Interviewer: The target is the putative protein ID483 (AF322013) from Bradyrhizobium japonicum: MPKKAVKLPNGAVWASQKDAEAHFREIRDKFPPRNKIGPGPEFEDLLALLTLYDINWPAEESKIGSGVSYFETRINRTNGGRTIGFWVVRSDGTSLDFSFIKAIAWASRQS

The starting antibody Fv, numbered sequentially along each chain, is: VH: QVQLQQSGTELKKPGASVKISCKATGYTFTGHWMEWIKQRPGHGLEWIGEIDPGKGETNYNENFKGKATFTANTSSNTVYMQLSSLTSEDSAVYYCARDFGNEFIDYWGQGTLVTVSA VL: DIVMTQSQKFMSTSVGDRVSVTCKASQNVKNALAWYQEKPGQSPKTLIYSAILRASGVPDRFTGSASGTDFTLTITNVQSEDLAEYFCQQYSDYPFTFGGGTKLEIK

Computed backbone of the complex, before any changes:
């Protein structure tokens, strides 16, 4: 099967979903849990990914909501284990998680 | 202010069981998992396991399956740990401790000393 | 199980000094690491989480740092009340595991 490129609105491009996943996994692993991912290249890539992914929801269910203040990683319990995932912290102080794997899969279909 | 108040010292014979309580005040009881930790002199600290007091979900360290059982009572904001078939190896101080954000312990109980001797 | 090693069981220092307590993980714990302080006759108190973040109410003279699987708790301007045993703990994977502890004496 030919690999499908992943393109984000900020101009970031990867040749495949696996390459994009490796990039965002590297961001996830760079920041200890609950450490702020503020302005910078990691923030811009996360914002671009989430902006594209957020098209999937009506305005009242938007992951971006009031606007993105920063990102961070947090630990979640899943299936008897522990995983680290991205969370968006919004301008009003609320926060939600999102799946970078699902967001990348979505972005691949939009390319 | 968060407070975890544990039940008092227990003196038990081998083969008995014991139930330690941990009463939580100062926060939403069902919003945080509770950890249980064993401390023996010379053996350091061991994680026994954890309970979600709202849903009753539990995770146990494999070394304590069959030994420890967690329960919670949301009416009294209290978690319990029962230790069965006590041996001298169970002589220790036992702590309950509140989990924050599925991540780290932010508050500890005062500890409960359990002594098992013939 | 992830083994957490505190190679120094005892350390001695003086008021006003700088001291570093070390902890090594047997594998990557993704900086899901806490430091606890246990003063004589008291229950443990959380000092540091996520390897580098101070818990509420903890003085700035306590700092955490990390390099790969090597973790350090540094106490600057040591005070007499810092007499305690210090433990690291990983919460990256089940089962959670603790270091063996480092007892800090203040002269």
């Amino acid at each position: 099967m030919p690999k499908k490129a992943v393109k984000l609105p900020n101009g970031a491009v990867w040749a495949s979903q696996k390459d994009a996943e490796a990039h965002f996994r590297e961001i996830r692993d760079k920041f200890p849990p609950r450490n702020k991912i503020g302005p910078g290249p990691e923030f811009e890539d996360l914002l671009a990914l989430l902006t594209l992914y957020d098209i999937n929801w009506p305005a009242e269910e938007s992951k971006i909501g009031s606007g993105v203040s920063y990102f961070e990683t947090r630990i979640n319990r899943t299936n008897g284990g522990r995983t680290i995932g991205f969370w968006v912290v919004r301008s009003d102080g609320t926060s939600l998680d999102f799946s970078f794997i699902k967001a990348i899969a979505w972005a691949s279909r939009q390319s | 202010q968060v407070q975890l108040q544990q039940s008092g010292t227990e003196l038990k014979k081998p083969g008995a069981s014991v139930k330690i309580s941990c009463k939580a005040t100062g926060y939403t009881f069902t919003g945080h998992w509770m950890e249980w930790i064993k401390q023996r002199p010379g053996h350091g600290l061991e994680w026994i396991g954890e309970i979600d007091p709202g849903k009753g979900e539990t995770n146990y360290n494999e070394n304590f399956k069959g030994k420890a059982t967690f329960t919670a009572n949301t009416s009294s904001n209290t978690v319990y740990m029962q230790l069965s078939s006590l041996t001298s190896e169970d002589s220790a101080v036992y702590y309950c401790a509140r989990d924050f954000g599925n991540e780290f312990i932010d508050y500890w109980g005062q500890g409960t000393l359990v002594t098992v001797s013939a | 199980d992830i083994v957490m090693t505190q190679s120094q069981k005892f350390m001695s220092t003086s008021v006003g000094d700088r001291v570093s307590v070390t902890c090594k993980a047997s594998q990557n714990v993704k900086n899901a690491l806490a430091w606890y302080q246990e003063k004589p006759g008291q229950s443990p108190k959380t000092l540091i989480y996520s390897a580098i973040l101070r818990a509420s109410g903890v003085p700035d003279r306590f700092t955490g740092s990390a390099s790969g699987t090597d973790f350090t708790l540094t106490i600057t301007n040591v005070q007499s009340e810092d007499l305690a045993e210090y433990f690291c703990q990983q919460y990256s994977d089940y089962p959670f595991t603790f270091g063996g502890g480092t007892k800090l004496e203040i002269k």

Designer: Every structure and binding change here is computed, not measured.

Interviewer: Is heavy W to Y at position 33, with light S to P at position 50, harmful or helpful?

Designer: Very harmful, the prediction says, so the parent sequence stays. Heavy W33 lies against target R77, and light S50 hydrogen-bonds to the backbone of target P33. Proline cannot donate that bond, but the variant has no reliable pose to inspect.

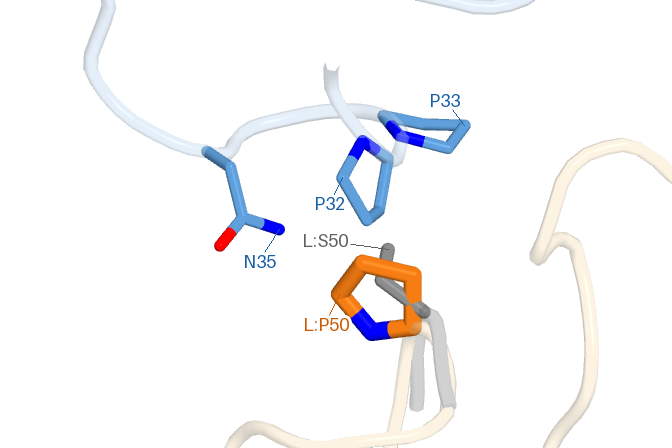
Light S to P at position 50, overlaid on the earlier pose, with the old side chain gray, the new orange, and target P32, P33 and N35 blue. The close-ups each come from a single predicted structure, whose polar contacts are dashed; the discussion ignores those that don't recur across predictions.

Interviewer: Tighter or looser binding after heavy W to R at position 33 and light N to V at position 31?

Designer: Far looser, as modelled, with no dependable placement. Light N31 originally touches target P32. Arginine at heavy 33 may repel target R77, though either mutation could be responsible.

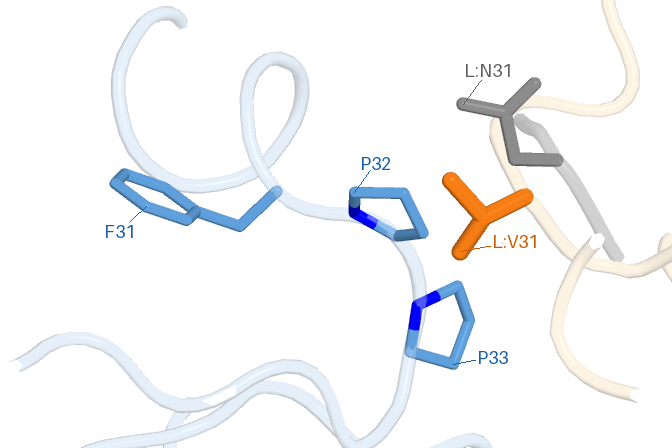
Light N to V at position 31, overlaid on the earlier pose near target F31, P32 and P33.

Interviewer: Does heavy D to T at position 99, with light Y to L at position 94, improve binding?

Designer: No, predicted binding is much worse, and the new contacts are uncertain. Heavy D99 forms a salt bridge with target R77, while light Y94 hydrogen-bonds to target R77 and R82. The replacements lack the charge and the phenol ring, respectively.

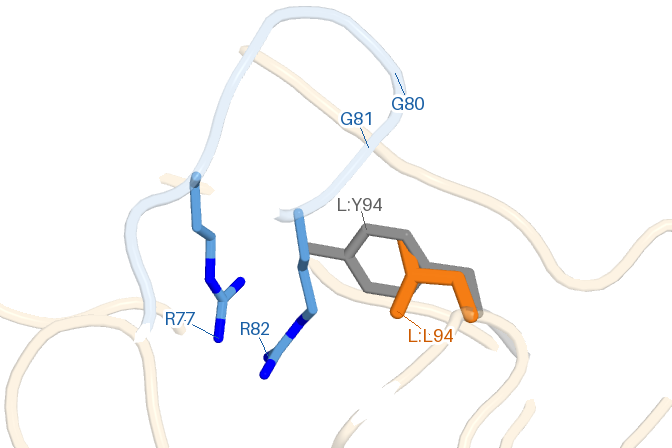
Light Y to L at position 94, with target R77, G80, G81 and R82.

Interviewer: Take heavy F to L at position 100, with light L to I at position 53, S to D at position 92 and Y to R at position 94. Does that favour binding or disfavour it?

Designer: Strongly disfavours it in the model, leaving no trustworthy pose. Heavy F100 and light S92 only graze the target, whereas light L53 rests on target R34 and N35. Arginine at light 94 plausibly repels the target's arginines.

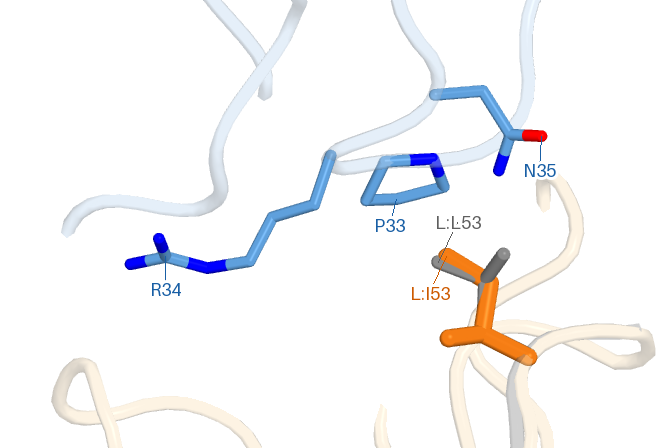
Light L to I at position 53, overlaid on the earlier pose near target P33, R34 and N35.

Interviewer: Should light I to Y at position 52, L to R at position 53 and Y to F at position 94 go into affinity maturation?

Designer: No; they are predicted to undermine binding badly. The pose is unresolved, but light R53 would bring positive charge beside target R34, and light F94 lacks tyrosine's hydrogen-bonding hydroxyl.

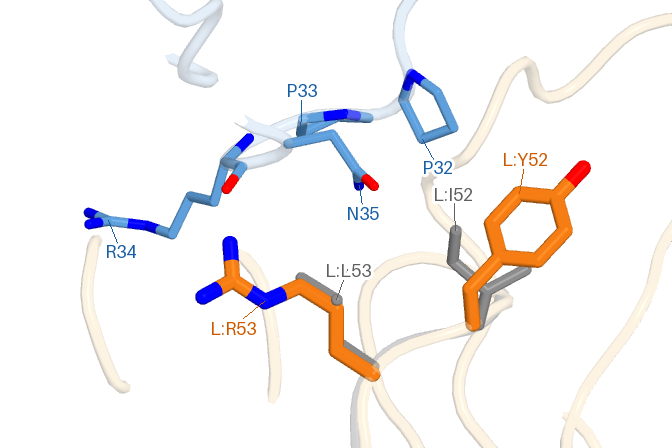
Light L to R at position 53 and I to Y at position 52, overlaid on the earlier pose near target P32 to N35.

Interviewer: Should I expect light N to V at position 31 and F to E at position 96 to boost binding?

Designer: No, expect a steep decline. The original residues sit against target P32 and R82, respectively. Glutamate might seem to suit arginine, and without a credible pose the loss stays unexplained.

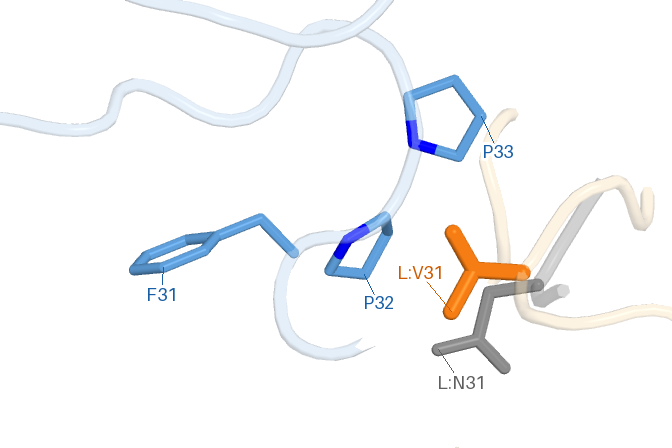
Light N to V at position 31, overlaid on the earlier pose near target F31 to P33.

Interviewer: Is heavy E to M at position 35, with light S to R at position 50 and F to V at position 96, harmful or helpful?

Designer: Very harmful, by prediction, with no settled pose. Methionine cannot keep heavy E35's salt bridge to target R77, arginine may crowd target P33, and valine offers target R82 less surface.

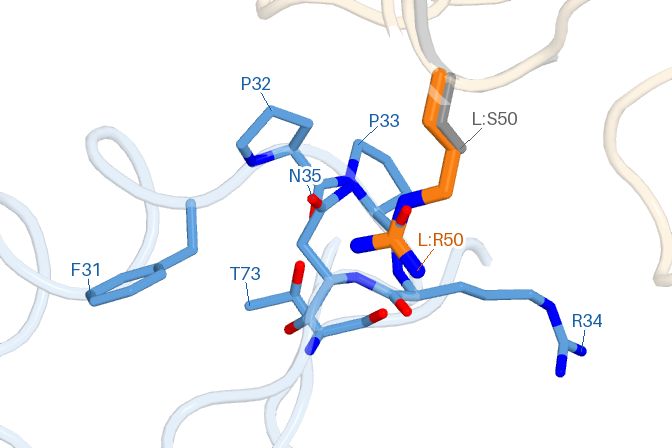
Light S to R at position 50, overlaid on the earlier pose near target F31 to N35 and T73.

Interviewer: Tighter or looser after heavy D to S at position 99, F to D at position 100 and N to Y at position 102, plus light Y to K at position 49?

Designer: Much looser, computationally, so the start remains the parent sequence. Heavy D99 and N102 both engage target R77, and light K49 might repel target R34. The variant's own contacts cannot be trusted.

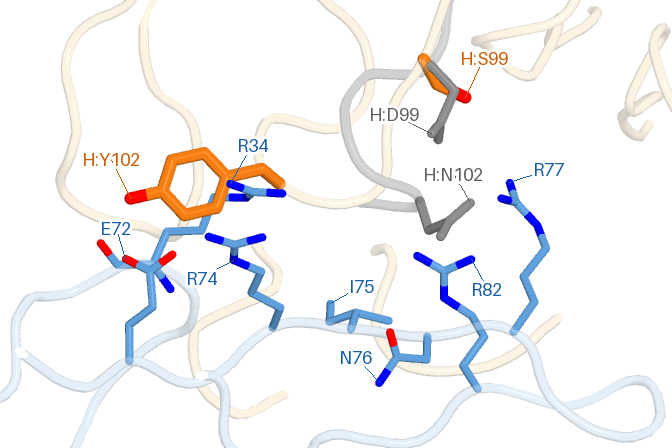
Heavy N to Y at position 102 and D to S at position 99, overlaid on the earlier pose near target R34, R77 and R82.

Interviewer: Does heavy N to D at position 102, with light K to L at position 30 and S to L at position 92, improve binding?

Designer: Yes, predicted binding improves, and this becomes the parent sequence. Heavy D102 turns a hydrogen bond with target R77 into a salt bridge. Light L30 adds contact with target D29, and light L92 meets target I84 while its backbone bonds to target R82. Light Y94 loses its hydrogen bond to that arginine. Charge pairing and hydrophobic packing may both contribute.

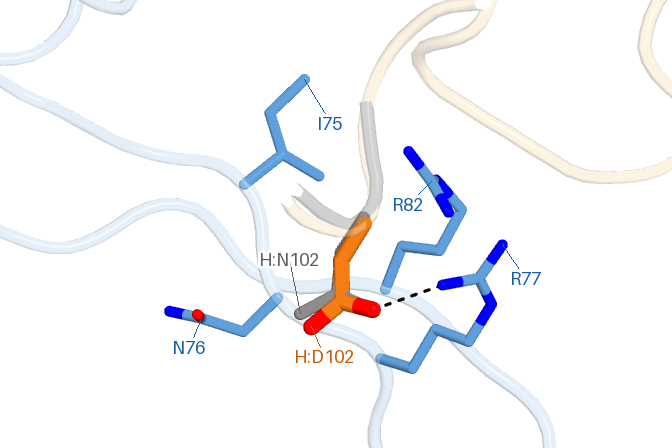
Heavy N to D at position 102, with target I75, N76, R77 and R82.

Interviewer: Does heavy F to L at position 100, with light L to V at position 53, favour binding or disfavour it?

Designer: Heavily disfavours it, as modelled. In the parent sequence both residues lean on target R34; neither smaller replacement keeps a stable contact. Packing by heavy D102 and light L30 also disappears.

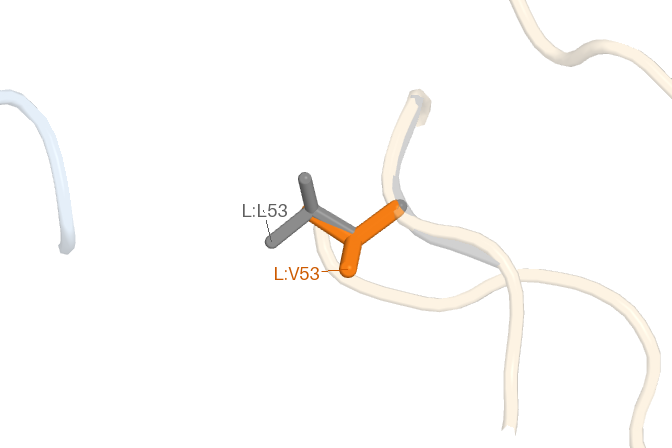
Light L to V at position 53, with the old binder overlaid on the new pose.

Interviewer: Should light N to Y at position 31 and A to V at position 32 go into affinity maturation?

Designer: Yes; they boost predicted binding and join the parent sequence. Light Y31 keeps the contact with target P32, while valine presses against target P33 and I75, which alanine only brushes. The pair probably fills this nonpolar patch better.

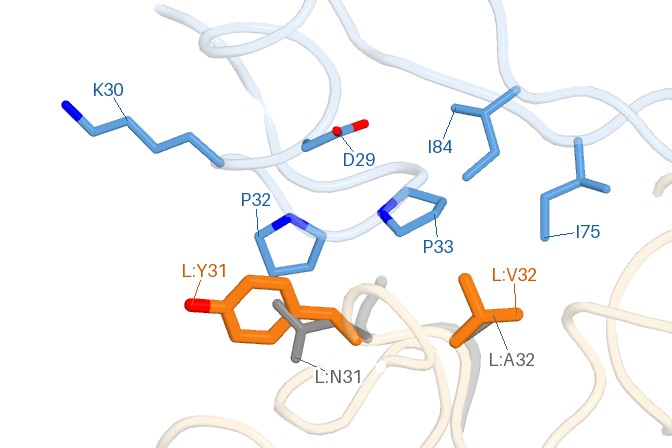
Light N to Y at position 31 and A to V at position 32, with target P32, P33 and I75.

Interviewer: Should I expect a boost from heavy D to E at position 99 and D to N at position 102, with light L to K at position 30 and D to S at position 93?

Designer: No, expect little change; the parent sequence stays. Heavy E99 adds a salt bridge to target R82, while heavy N102 gives one up with target R77. Light K30 pairs with target D29 but approaches the positive target R28. These effects may cancel.

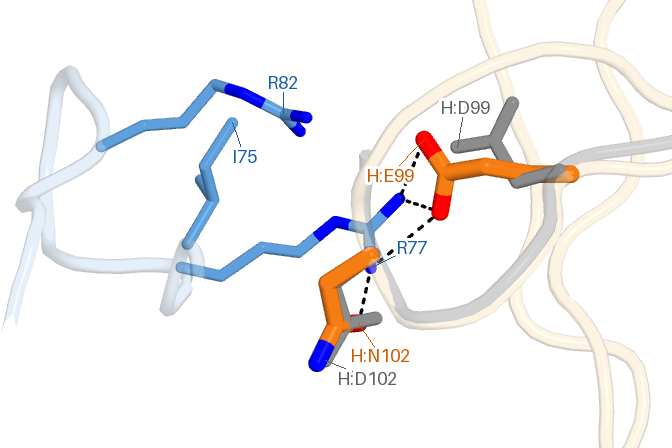
Heavy D to N at position 102 and D to E at position 99, with target I75, R77 and R82.

Interviewer: Is heavy D to E at position 102, with light Y to E at position 91, harmful or helpful?

Designer: Harmful, the model suggests. Heavy E102 still pairs with target R77, but light E91 loses tyrosine's packing on target I75 and the backbone bond to target R82. New salt bridges from heavy-chain acids to that arginine apparently cannot compensate.

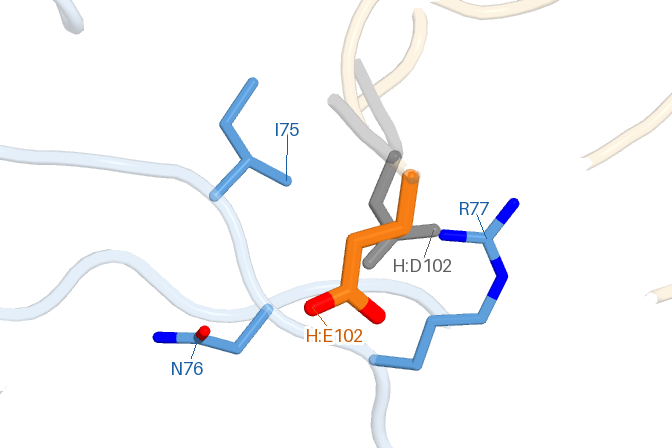
Heavy D to E at position 102, with target I75, N76 and R77.

Interviewer: Tighter or looser after heavy G to S at position 31, with light V to I at position 29, D to S at position 93 and F to N at position 96?

Designer: Tighter, by prediction, and all are carried forward. Only light N96 contacts the target steadily, replacing packing on target R82 with a hydrogen bond. Heavy E50 gains a salt bridge to that arginine, while heavy D102 and light L92 lose their backbone bonds to it. Polar side chains may suit it, though this round isolates no mutation.

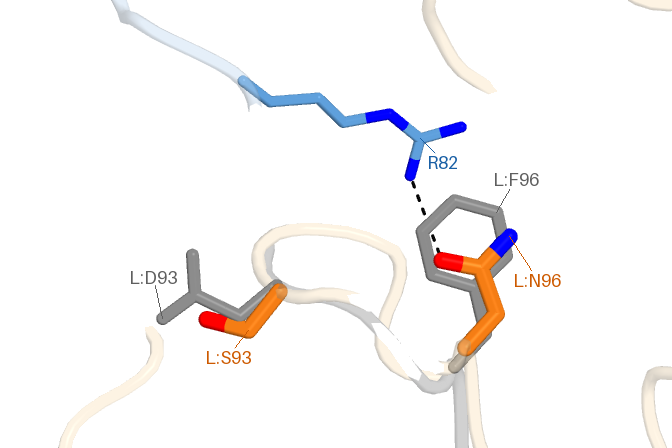
Light F to N at position 96 and D to S at position 93, with target R82.

Interviewer: Does heavy F to M at position 100, with light L to I at position 53 and Y to F at position 91, improve binding?

Designer: No, computed binding is far worse. Light I53 keeps leucine's contacts, but heavy M100 scarcely reaches target R34, and light F91 leaves target I75. Heavy D102 also loses its packing on target N76 and R77.

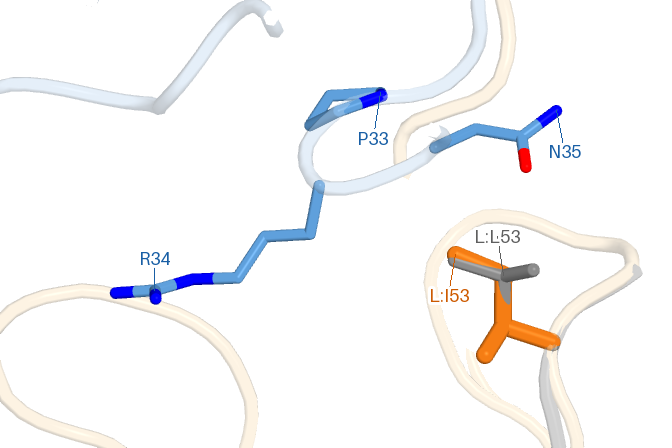
Light L to I at position 53, with target P33, R34 and N35.

Interviewer: Does heavy G to M at position 101, with light Y to G at position 49, I to H at position 52 and L to T at position 92, favour binding or disfavour it?

Designer: Sharply disfavours it, the prediction says. Target R34 loses its packing against both light Y49 and heavy F100, and light T92 trades contact with target I84 for hydrogen bonds to target R82's backbone. The lost packing probably outweighs the new bonds.

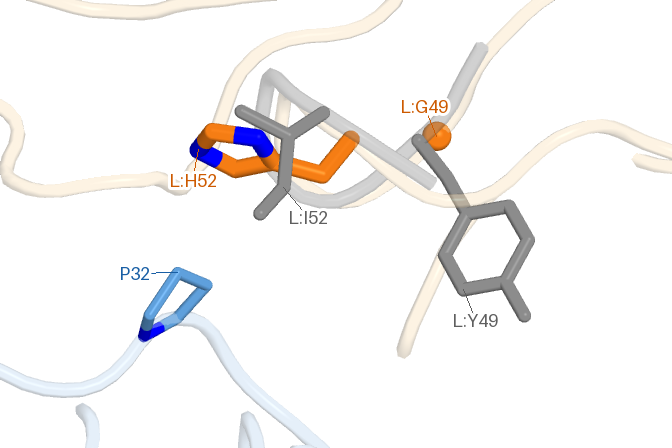
Light I to H at position 52 and Y to G at position 49, with target P32 and the old binder overlaid on the new pose.

Interviewer: Should heavy D to E at position 99 and E to Y at position 103 go into affinity maturation?

Designer: No; they weaken predicted binding. Heavy E99 still pairs with target R77. Heavy Y103 reaches target R77 and R82 but surrenders glutamate's salt bridge to target R34 and bond to target I75's backbone. Heavy D102 shifts toward target R34, suggesting a less favourable loop arrangement.

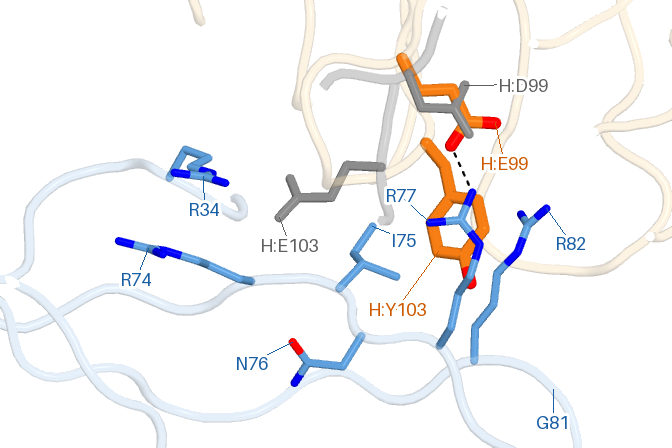
Heavy E to Y at position 103 and D to E at position 99, with target R34, I75, R77 and R82.

Interviewer: Should I expect a boost from heavy D to T at position 99 and D to E at position 102, with light N to D at position 96?

Designer: No, expect no real change, so the parent sequence stands. Both heavy positions lose their salt bridges to target R77, although heavy E102 still hydrogen-bonds there. Light D96 gains a salt bridge to target R82, perhaps offsetting that.

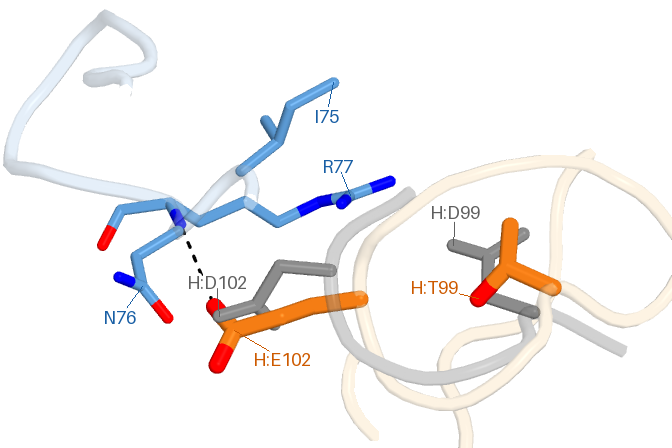
Heavy D to E at position 102 and D to T at position 99, with target I75, N76 and R77.

Interviewer: Which design is best overall?

Designer: The one combining rounds nine, eleven and fourteen, predicted to bind far better than the start: VH: QVQLQQSGTELKKPGASVKISCKATGYTFTSHWMEWIKQRPGHGLEWIGEIDPGKGETNYNENFKGKATFTANTSSNTVYMQLSSLTSEDSAVYYCARDFGDEFIDYWGQGTLVTVSA VL: DIVMTQSQKFMSTSVGDRVSVTCKASQNILYVLAWYQEKPGQSPKTLIYSAILRASGVPDRFTGSASGTDFTLTITNVQSEDLAEYFCQQYLSYPNTFGGGTKLEIK

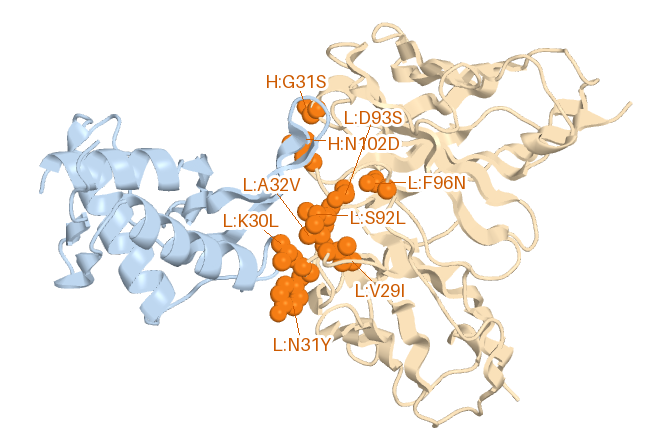
The final complex, target pale blue and binder pale orange, with side chains that differ from the start as orange spheres.

Interviewer: What does this target want from a binder?

Designer: The predictions favour acids and aromatic rings around its arginines. Target R77 takes heavy W33, E50, D99 and D102 plus light Y94, although heavy D99 seems replaceable in some combinations. Target R82 takes heavy E50, light Y91 and Y94, and a polar light N96. Target R34 takes heavy E103, with packing from heavy F100 and light Y49 and L53.

The target's P32, P33, I75 and I84 appear to suit hydrophobic contact from light Y31, V32, Y91 and L92, beside a small hydrogen-bond donor at light 50. Since mutations always come in groups, individual roles are inferred, but the predictions argue against adding positive charge near the arginines, trimming the packing around target R34, or replacing light Y91 and Y94.